How can a small helical protein grip a surface where aromatic rings and exposed glycine backbone lie among flexible, positively charged side chains? That is the problem posed to a 90-residue minibinder by this HMG box domain-containing protein from Rhabditida.

Target sequence: MPRRPRKDDGEPATIKKVKKDPNMPKRGQSAFFHWLHENRQRIKKENPGVSVGQIGKIAGVDWGKITDKSKWEKLAAEDRKRYEKEMAAYKAK

Starting binder: QDGDEFVSEAKLEELADVIASYLAEDSDEERREAMELMVGFAKAQGISSRRSFHRALRIARRKKRISDEQFRELVSMGDRAMRELRREQQ

Computed backbone of the complex, before any changes:
């Protein structure tokens, strides 16, 4: 049974991208990413010079402290509804 | 094999949703940034091992949030990104 082999060429490689049909609708973003869009400037200002990965860790800790995530969960749900509508229209063509 | 012993299914499912958001990014540069953010987020949730990260990827595939091909590619990319985060913690 053939399967695609993994590639490891030893160079710092661009992450292999997943190619999308340009006409396919984009997936919605998670509640975390909706929250992060509101908070990324603050986190960068409070933590100058840290790596992107460290920003993700700091953001994840802050996100984990939030007890009421309903605002961003609602935004994510709206994103999912938008995606489902667009996908239904896309498939009907 | 430094796996997290117990990571809740709820935390793995939340990471699966974050992974799906990574796939929503358009450019290679935005995707690379989102991958680094995603791995940092995973560590903050207690998902610090390849095994636990791969468990989250399997959940995303089972729920049809990603395809089999996306799963294989994310396994490779995630492994590379997690190595980079470990080196930064020296």
């Amino acid at each position: 049974m053939p399967r695609r082999p993994r590639k490891d060429d030893g160079e710092p490689a661009t992450i292999k991208k997943v190619k999308k049909d340009p006409n396919m609708p984009k997936r919605g973003q998670s509640a975390f990413f909706h929250w992060l869009h509101e908070n990324r400037q603050r986190i960068k200002k409070e933590n100058p010079g840290v790596s992107v990965g460290q920003i993700g860790k700091i953001a994840g800790v802050d996100w984990g402290k939030i007890t009421d995530k309903s605002k961003w969960e609602k935004l994510a749900a709206e994103d999912r509804k938008r995606y489902e509508k667009e996908m239904a229209a896309y498939k009907a063509k | 094999q430094d796996g997290d012993e117990f990571v809740s299914e709820a935390k793995l499912e939340e990471l699966a949703d974050v992974i799906a958001s990574y796939l929503a990014e358009d450019s290679d540069e935005e995707r690379r940034e989102a991958m680094e953010l995603m791995v940092g987020f995973a560590k903050a949730q207690g998902i610090s091992s390849r095994r636990s990260f791969h468990r989250a990827l399997r959940i995303a595939r089972r729920k049809k949030r990603i395809s089999d091909e996306q799963f294989r590619e994310l396994v490779s990319m995630g492994d590379r990104a997690m190595r980079e985060l470990r080196r930064e913690q020296q």

All structures and outcomes here come from a structural model, so they are plausible predictions that no measurement has confirmed. Every swap is in the binder, and each variant is compared with the parent, the best design so far.

## Positions 40 and 44

What follows from tyrosine in place of Gly40 and glutamate in place of Ala44?

Prediction: Predicted binding is far weaker, and the binder cannot be placed reliably. In the parent, these helix 2 residues face the target helix bearing Gly56, Lys57 and Gly60. Larger side chains probably lack room there, though either swap could be responsible.

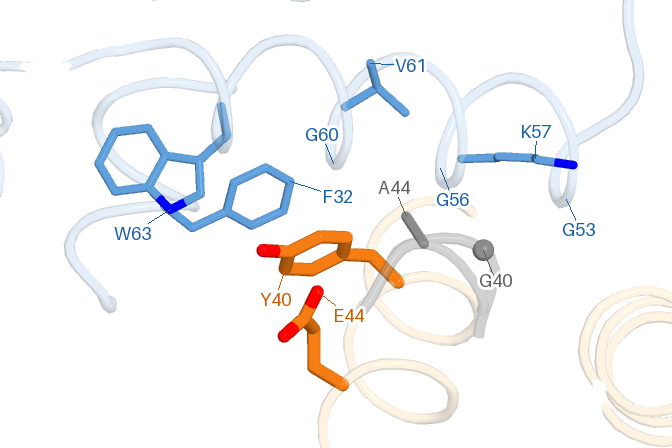
Tyrosine in place of Gly40 and glutamate in place of Ala44 near target Gly56, Lys57 and Gly60, with old side chains gray, new ones orange and target residues blue. In every panel, a dashed line is a polar contact in that particular model; a bond that most other predictions lack is treated as absent in the text.

## Positions 18 and 73

How does the binder fare with phenylalanine in place of Val18 and leucine in place of Glu73?

Prediction: It is predicted to bind worse. On helix 1, phenylalanine meets target Phe32 and Phe33 just as valine does, while position 73 makes no lasting target contact. The contacts leave the decline unexplained.

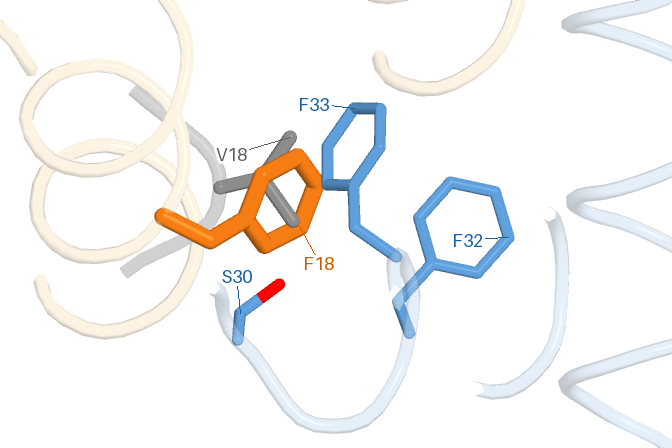
Phenylalanine in place of Val18, beside target Phe32 and Phe33.

## Position 21

What does alanine in place of Ser21 do?

Prediction: Predicted affinity falls. Alanine still touches target Phe33 but loses serine's hydrogen bonds to target Ser30, suggesting that the hydroxyl helps anchor helix 1. The salt bridge from binder Glu33 to target Arg40 also disappears.

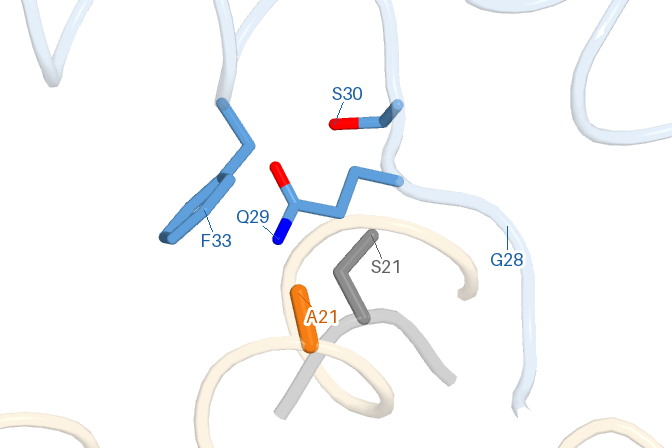
Alanine in place of Ser21, near target Ser30 and Phe33.

## Positions 17 and 41

What about tryptophan in place of Asp17 and threonine in place of Phe41?

Prediction: This variant is predicted to bind far worse, with no dependable arrangement of the complex. Binder Asp17 only grazes target Ser30, whereas Phe41 rests against target Phe32, Gly60 and Trp63. Losing that aromatic packing is a likely cause, but the bulky tryptophan may contribute.

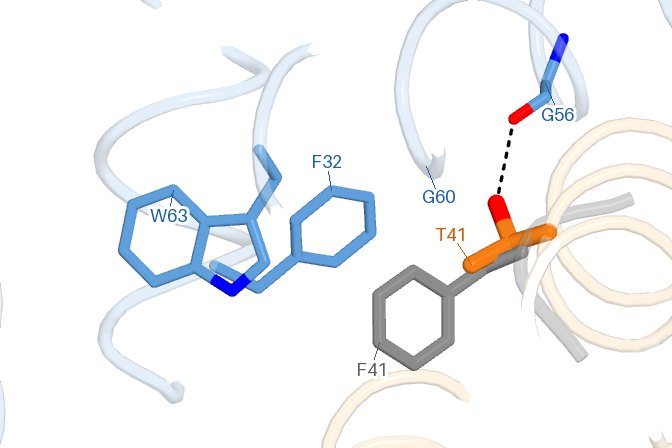
Threonine in place of Phe41, with target Phe32, Gly60 and Trp63.

## Positions 24 and 37

What comes of phenylalanine in place of Ala24 and methionine in place of Leu37?

Prediction: Predicted binding is about the same, so the parent stays. Methionine keeps leucine's contacts with target Leu36, Val52 and Ile55, as seems reasonable for another hydrophobic side chain, and adds target Gly56. Position 24 leaves target Arg27 and just brushes target Lys20.

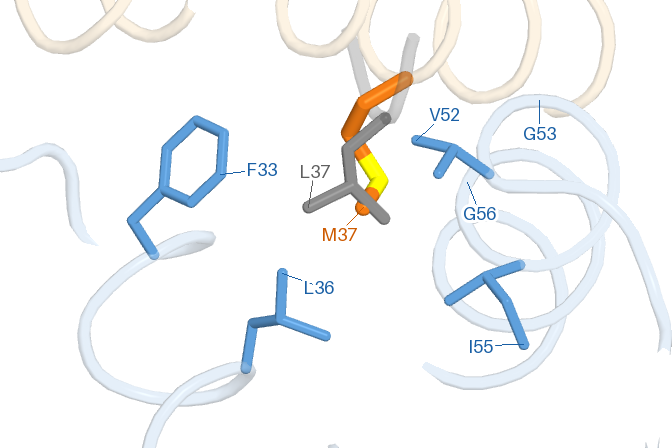
Methionine in place of Leu37, among target Leu36, Val52 and Ile55.

## Position 38

What is the effect of isoleucine in place of Met38?

Prediction: Predicted affinity rises sharply, and this variant becomes the parent. Methionine has no lasting target contact, but isoleucine presses against target Phe33. Its branched, less flexible side chain may seat helix 2 more snugly. Binder Leu23 and Lys43 also gain contact with target Arg27 and Lys57, respectively, and binder Phe41 forms a backbone hydrogen bond with target Gly56.

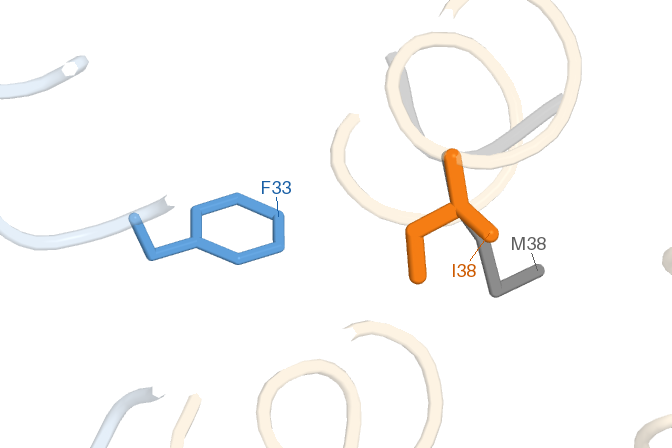
Isoleucine in place of Met38, beside target Phe33.

## Position 37

How does the interface respond to lysine in place of Leu37?

Prediction: The swap is expected to reduce affinity greatly. Lysine touches target Val52 and Gly56 but gives up target Leu36 and Ile55. The binder shifts, and its Val18 loses target Phe33. Burying a charge in this oily patch is probably too costly.

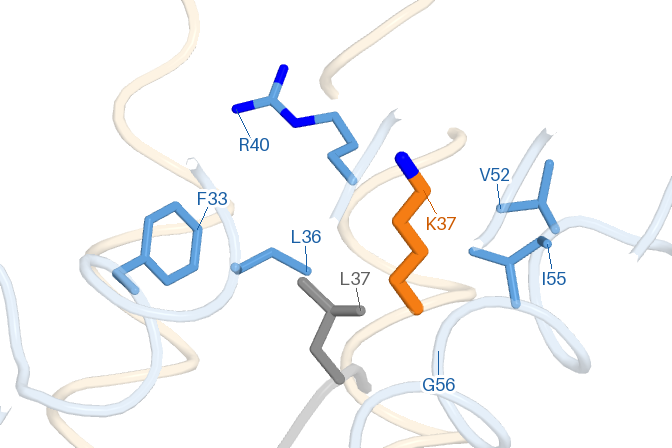
Lysine in place of Leu37, with target Leu36, Val52 and Ile55.

## Positions 24 and 41

What happens with glutamate in place of Ala24 and isoleucine in place of Phe41?

Prediction: Predicted binding is much weaker. Glutamate forms a salt bridge with target Lys20, but isoleucine loses the ring's contacts with target Gly60 and Trp63, and the binder moves. Hydrophobic character alone may be insufficient at position 41, although neither swap is tested separately.

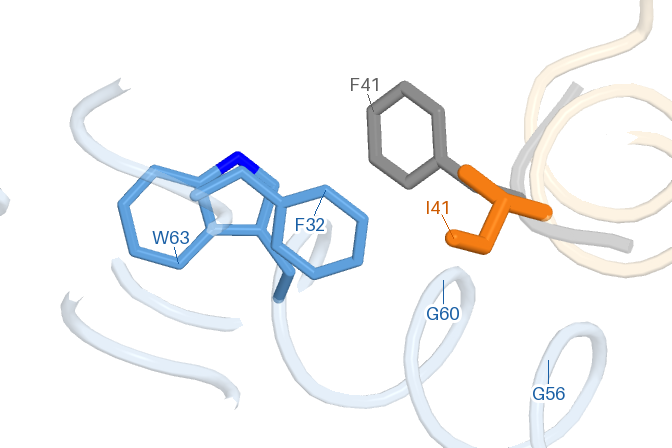
Isoleucine in place of Phe41, with target Phe32, Gly56, Gly60 and Trp63.

## Positions 14 and 36

What results from leucine in place of Glu14 and glutamine in place of Glu36?

Prediction: The variant is predicted to bind better, and both swaps carry forward. Leucine loses the hydrogen bond to target Trp63, while glutamine keeps glutamate's contact with target Val52. A neutral amide may suit that nonpolar neighbor better than a charge, but the contacts show no clear reason for the gain.

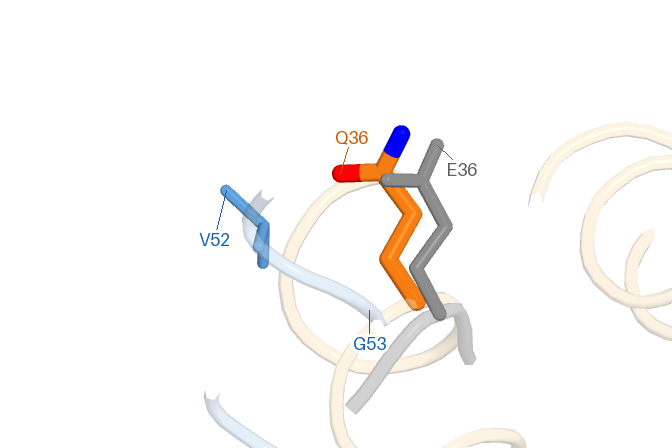
Glutamine in place of Glu36, near target Val52 and Gly53.

## Positions 33 and 85

How does a variant with aspartate in place of Glu33 and asparagine in place of Leu85 compare?

Prediction: Predicted affinity holds roughly steady, and neither swap is kept. The shorter acid preserves the salt bridge to target Arg40. On helix 4, asparagine sheds most of leucine's contact with target Gly53 and Gln54, apparently at little cost.

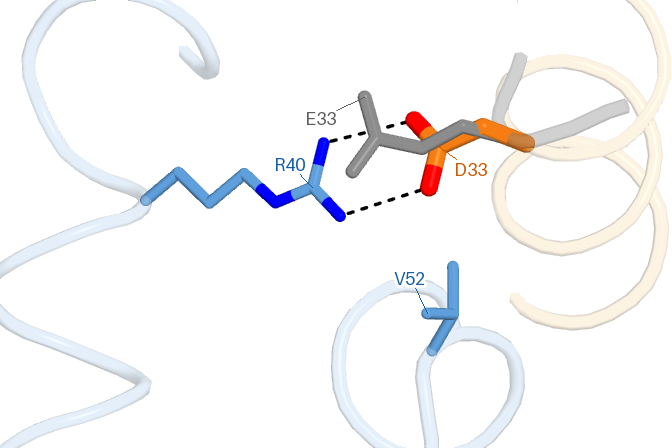
Aspartate in place of Glu33, near target Arg40 and Val52.

## Positions 37 and 89

What do lysine in place of Leu37 and tyrosine in place of Gln89 do together?

Prediction: Predicted affinity falls steeply, and the binder's placement becomes uncertain. The parent's Leu37 nestles among target Phe33, Leu36, Val52 and Ile55, while its Gln89 only skims the target. Lysine is the likelier cause, given its earlier effect alone.

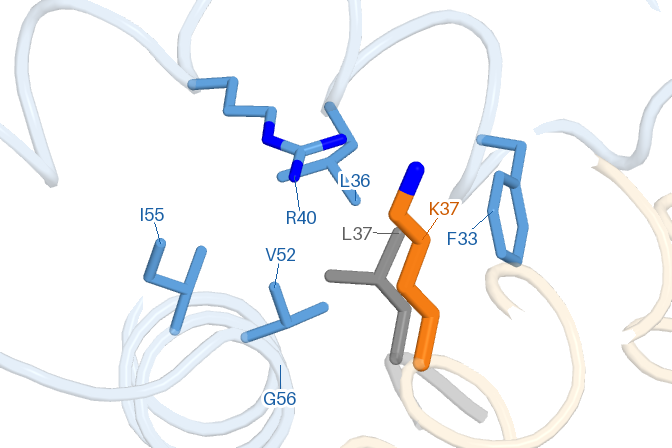
Lysine in place of Leu37, overlaid on the parent's pose near target Phe33, Leu36, Val52 and Ile55.

## Positions 24 and 76

What about phenylalanine in place of Ala24 with arginine in place of Ser76?

Prediction: Predicted binding is weaker. The ring lies along target Lys26 and Arg27, but binder Glu25 loses its hydrogen bond to target Gln29. Position 76 has no stable target contact. Since the same phenylalanine appears earlier in a variant with little net change, the cause is unclear.

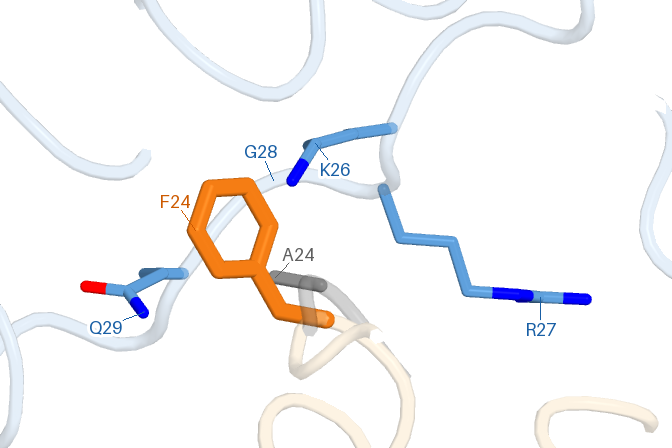
Phenylalanine in place of Ala24, beside target Lys26, Arg27 and Gln29.

## Position 44

What follows from glycine in place of Ala44?

Prediction: The variant is predicted to bind about equally well, and alanine stays. Contact with target Lys57, Gly60 and Val61 fades. New hydrogen bonds from binder Gly40 and Gln45 to the target backbone may compensate.

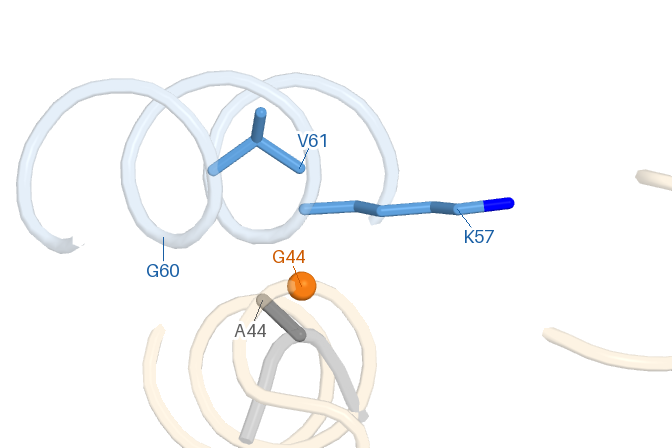
Glycine in place of Ala44, facing target Lys57, Gly60 and Val61.

## Positions 14 and 64

How does the binder fare with glutamate in place of Leu14 and histidine in place of Lys64?

Prediction: The pair is expected to enhance affinity, and it joins the parent. Glutamate restores the hydrogen bond to target Trp63. On helix 3, position 64 goes from no lasting contact to a backbone hydrogen bond with target Arg27, and binder Gln45 regains its bond to target Gly60. Either swap could supply the benefit.

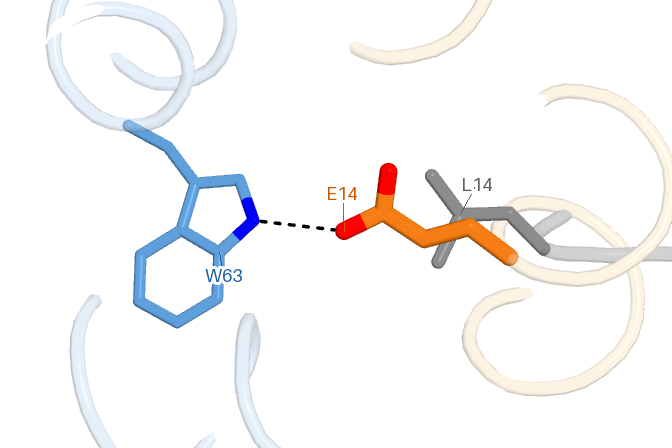
Glutamate in place of Leu14, beside target Trp63.

## Positions 21 and 24

What comes of tryptophan in place of Ser21 and asparagine in place of Ala24?

Prediction: The variant is predicted to bind worse. Asparagine adds hydrogen bonds to target Lys20, Lys26 and Arg27, but tryptophan forfeits the bond to target Ser30. Binder Leu37 and Ile38 lose target Ile55 and Phe33, respectively, so disturbed central packing may outweigh the gains along the loop.

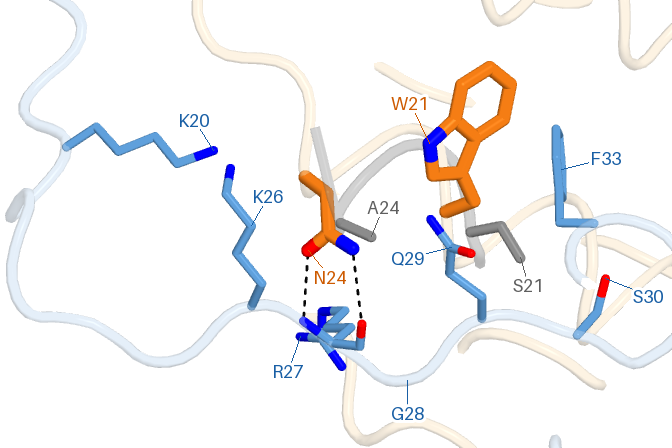
Tryptophan in place of Ser21 and asparagine in place of Ala24, near target Lys26, Arg27, Ser30 and Phe33.

## Positions 17 and 38

What happens with glycine in place of Asp17 and leucine in place of Ile38?

Prediction: Predicted affinity falls. Position 17 still grazes target Ser30, but leucine scarcely reaches target Phe33. Side-chain shape probably matters at position 38, though glycine may also loosen helix 1.

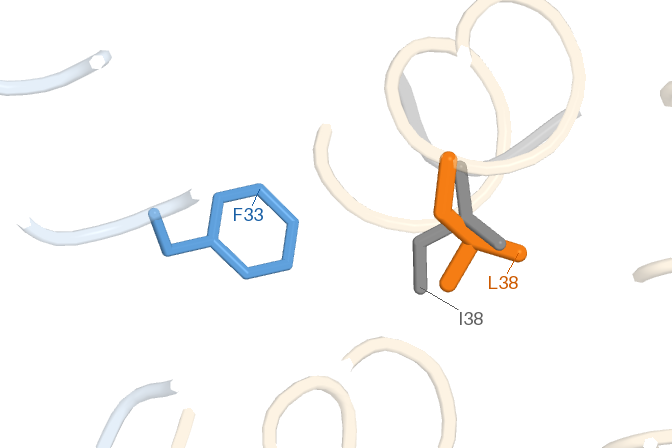
Leucine in place of Ile38, near target Phe33.

## Position 26

What does alanine in place of Asp26 do?

Prediction: Predicted binding is essentially unchanged, and the parent stays. This loop position loses its salt bridges to target Lys20 and Lys26. Such pairs may add little when water competes for the charges.

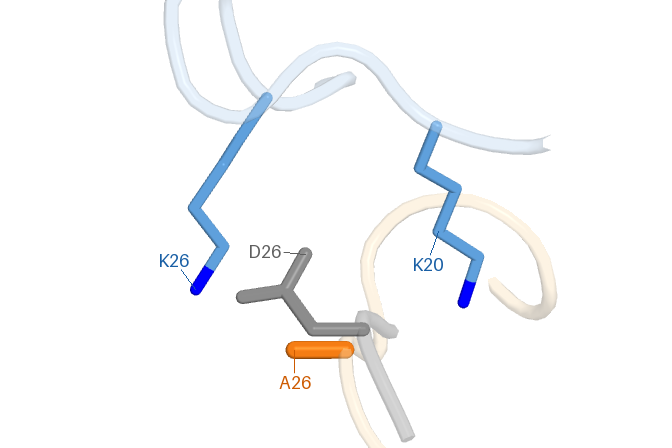
Alanine in place of Asp26, with target Lys20 and Lys26.

## Positions 24 and 31

What results from glycine in place of Ala24 and histidine in place of Arg31?

Prediction: These swaps are expected to reduce affinity. Glycine retains little of alanine's contact with target Arg27, and binder Leu37 loses target Phe33 and Ile55. Glycine may destabilize the end of helix 1, but histidine could act indirectly despite having no steady partner on the target.

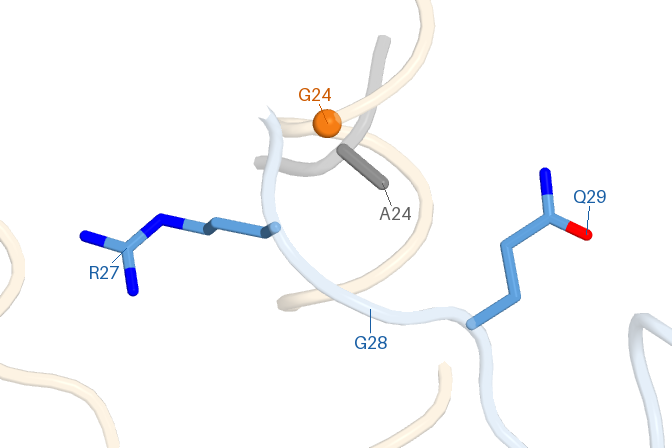
Glycine in place of Ala24, near target Arg27, Gly28 and Gln29.

## What the target favors

The best design overall carries glutamine in place of Glu36, isoleucine in place of Met38 and histidine in place of Lys64. It is predicted to bind far better than the starting binder, with a confidently modelled interface.

Final binder: QDGDEFVSEAKLEELADVIASYLAEDSDEERREAMQLIVGFAKAQGISSRRSFHRALRIARRKHRISDEQFRELVSMGDRAMRELRREQQ

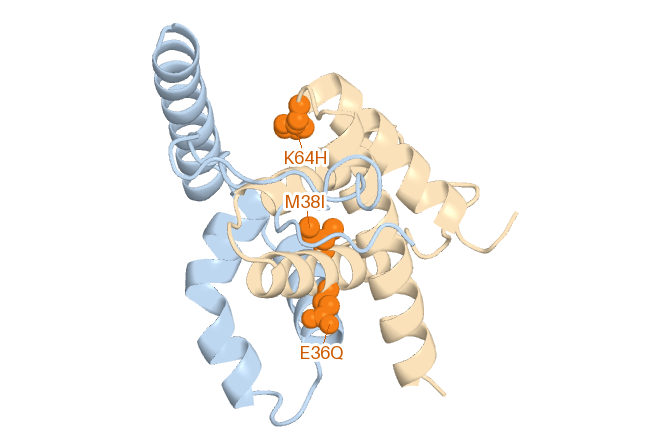
The whole final complex, with the target pale blue, the binder pale orange and side chains that differ from the start as orange spheres.

The predictions favor a hydrophobic center on binder helix 2: leucine or perhaps methionine at 37 against target Leu36, Val52 and Ile55, isoleucine at 38 against target Phe33, and phenylalanine at 41 against target Phe32 and Trp63. Binder Val18 extends this patch, and small residues at 40 and 44 appear to suit the target's glycine-rich helix.

Around that center, they favor serine at 21 for hydrogen bonding to target Ser30, alanine at 24, and an acid at 33 facing target Arg40. Binder Glu14, Gln36 and His64 have support only from paired swaps, while the salt bridges of binder Asp26 seem dispensable. The main things to avoid are lysine at 37, loss of the ring at 41 or the hydroxyl at 21, and combined bulk at 40 and 44.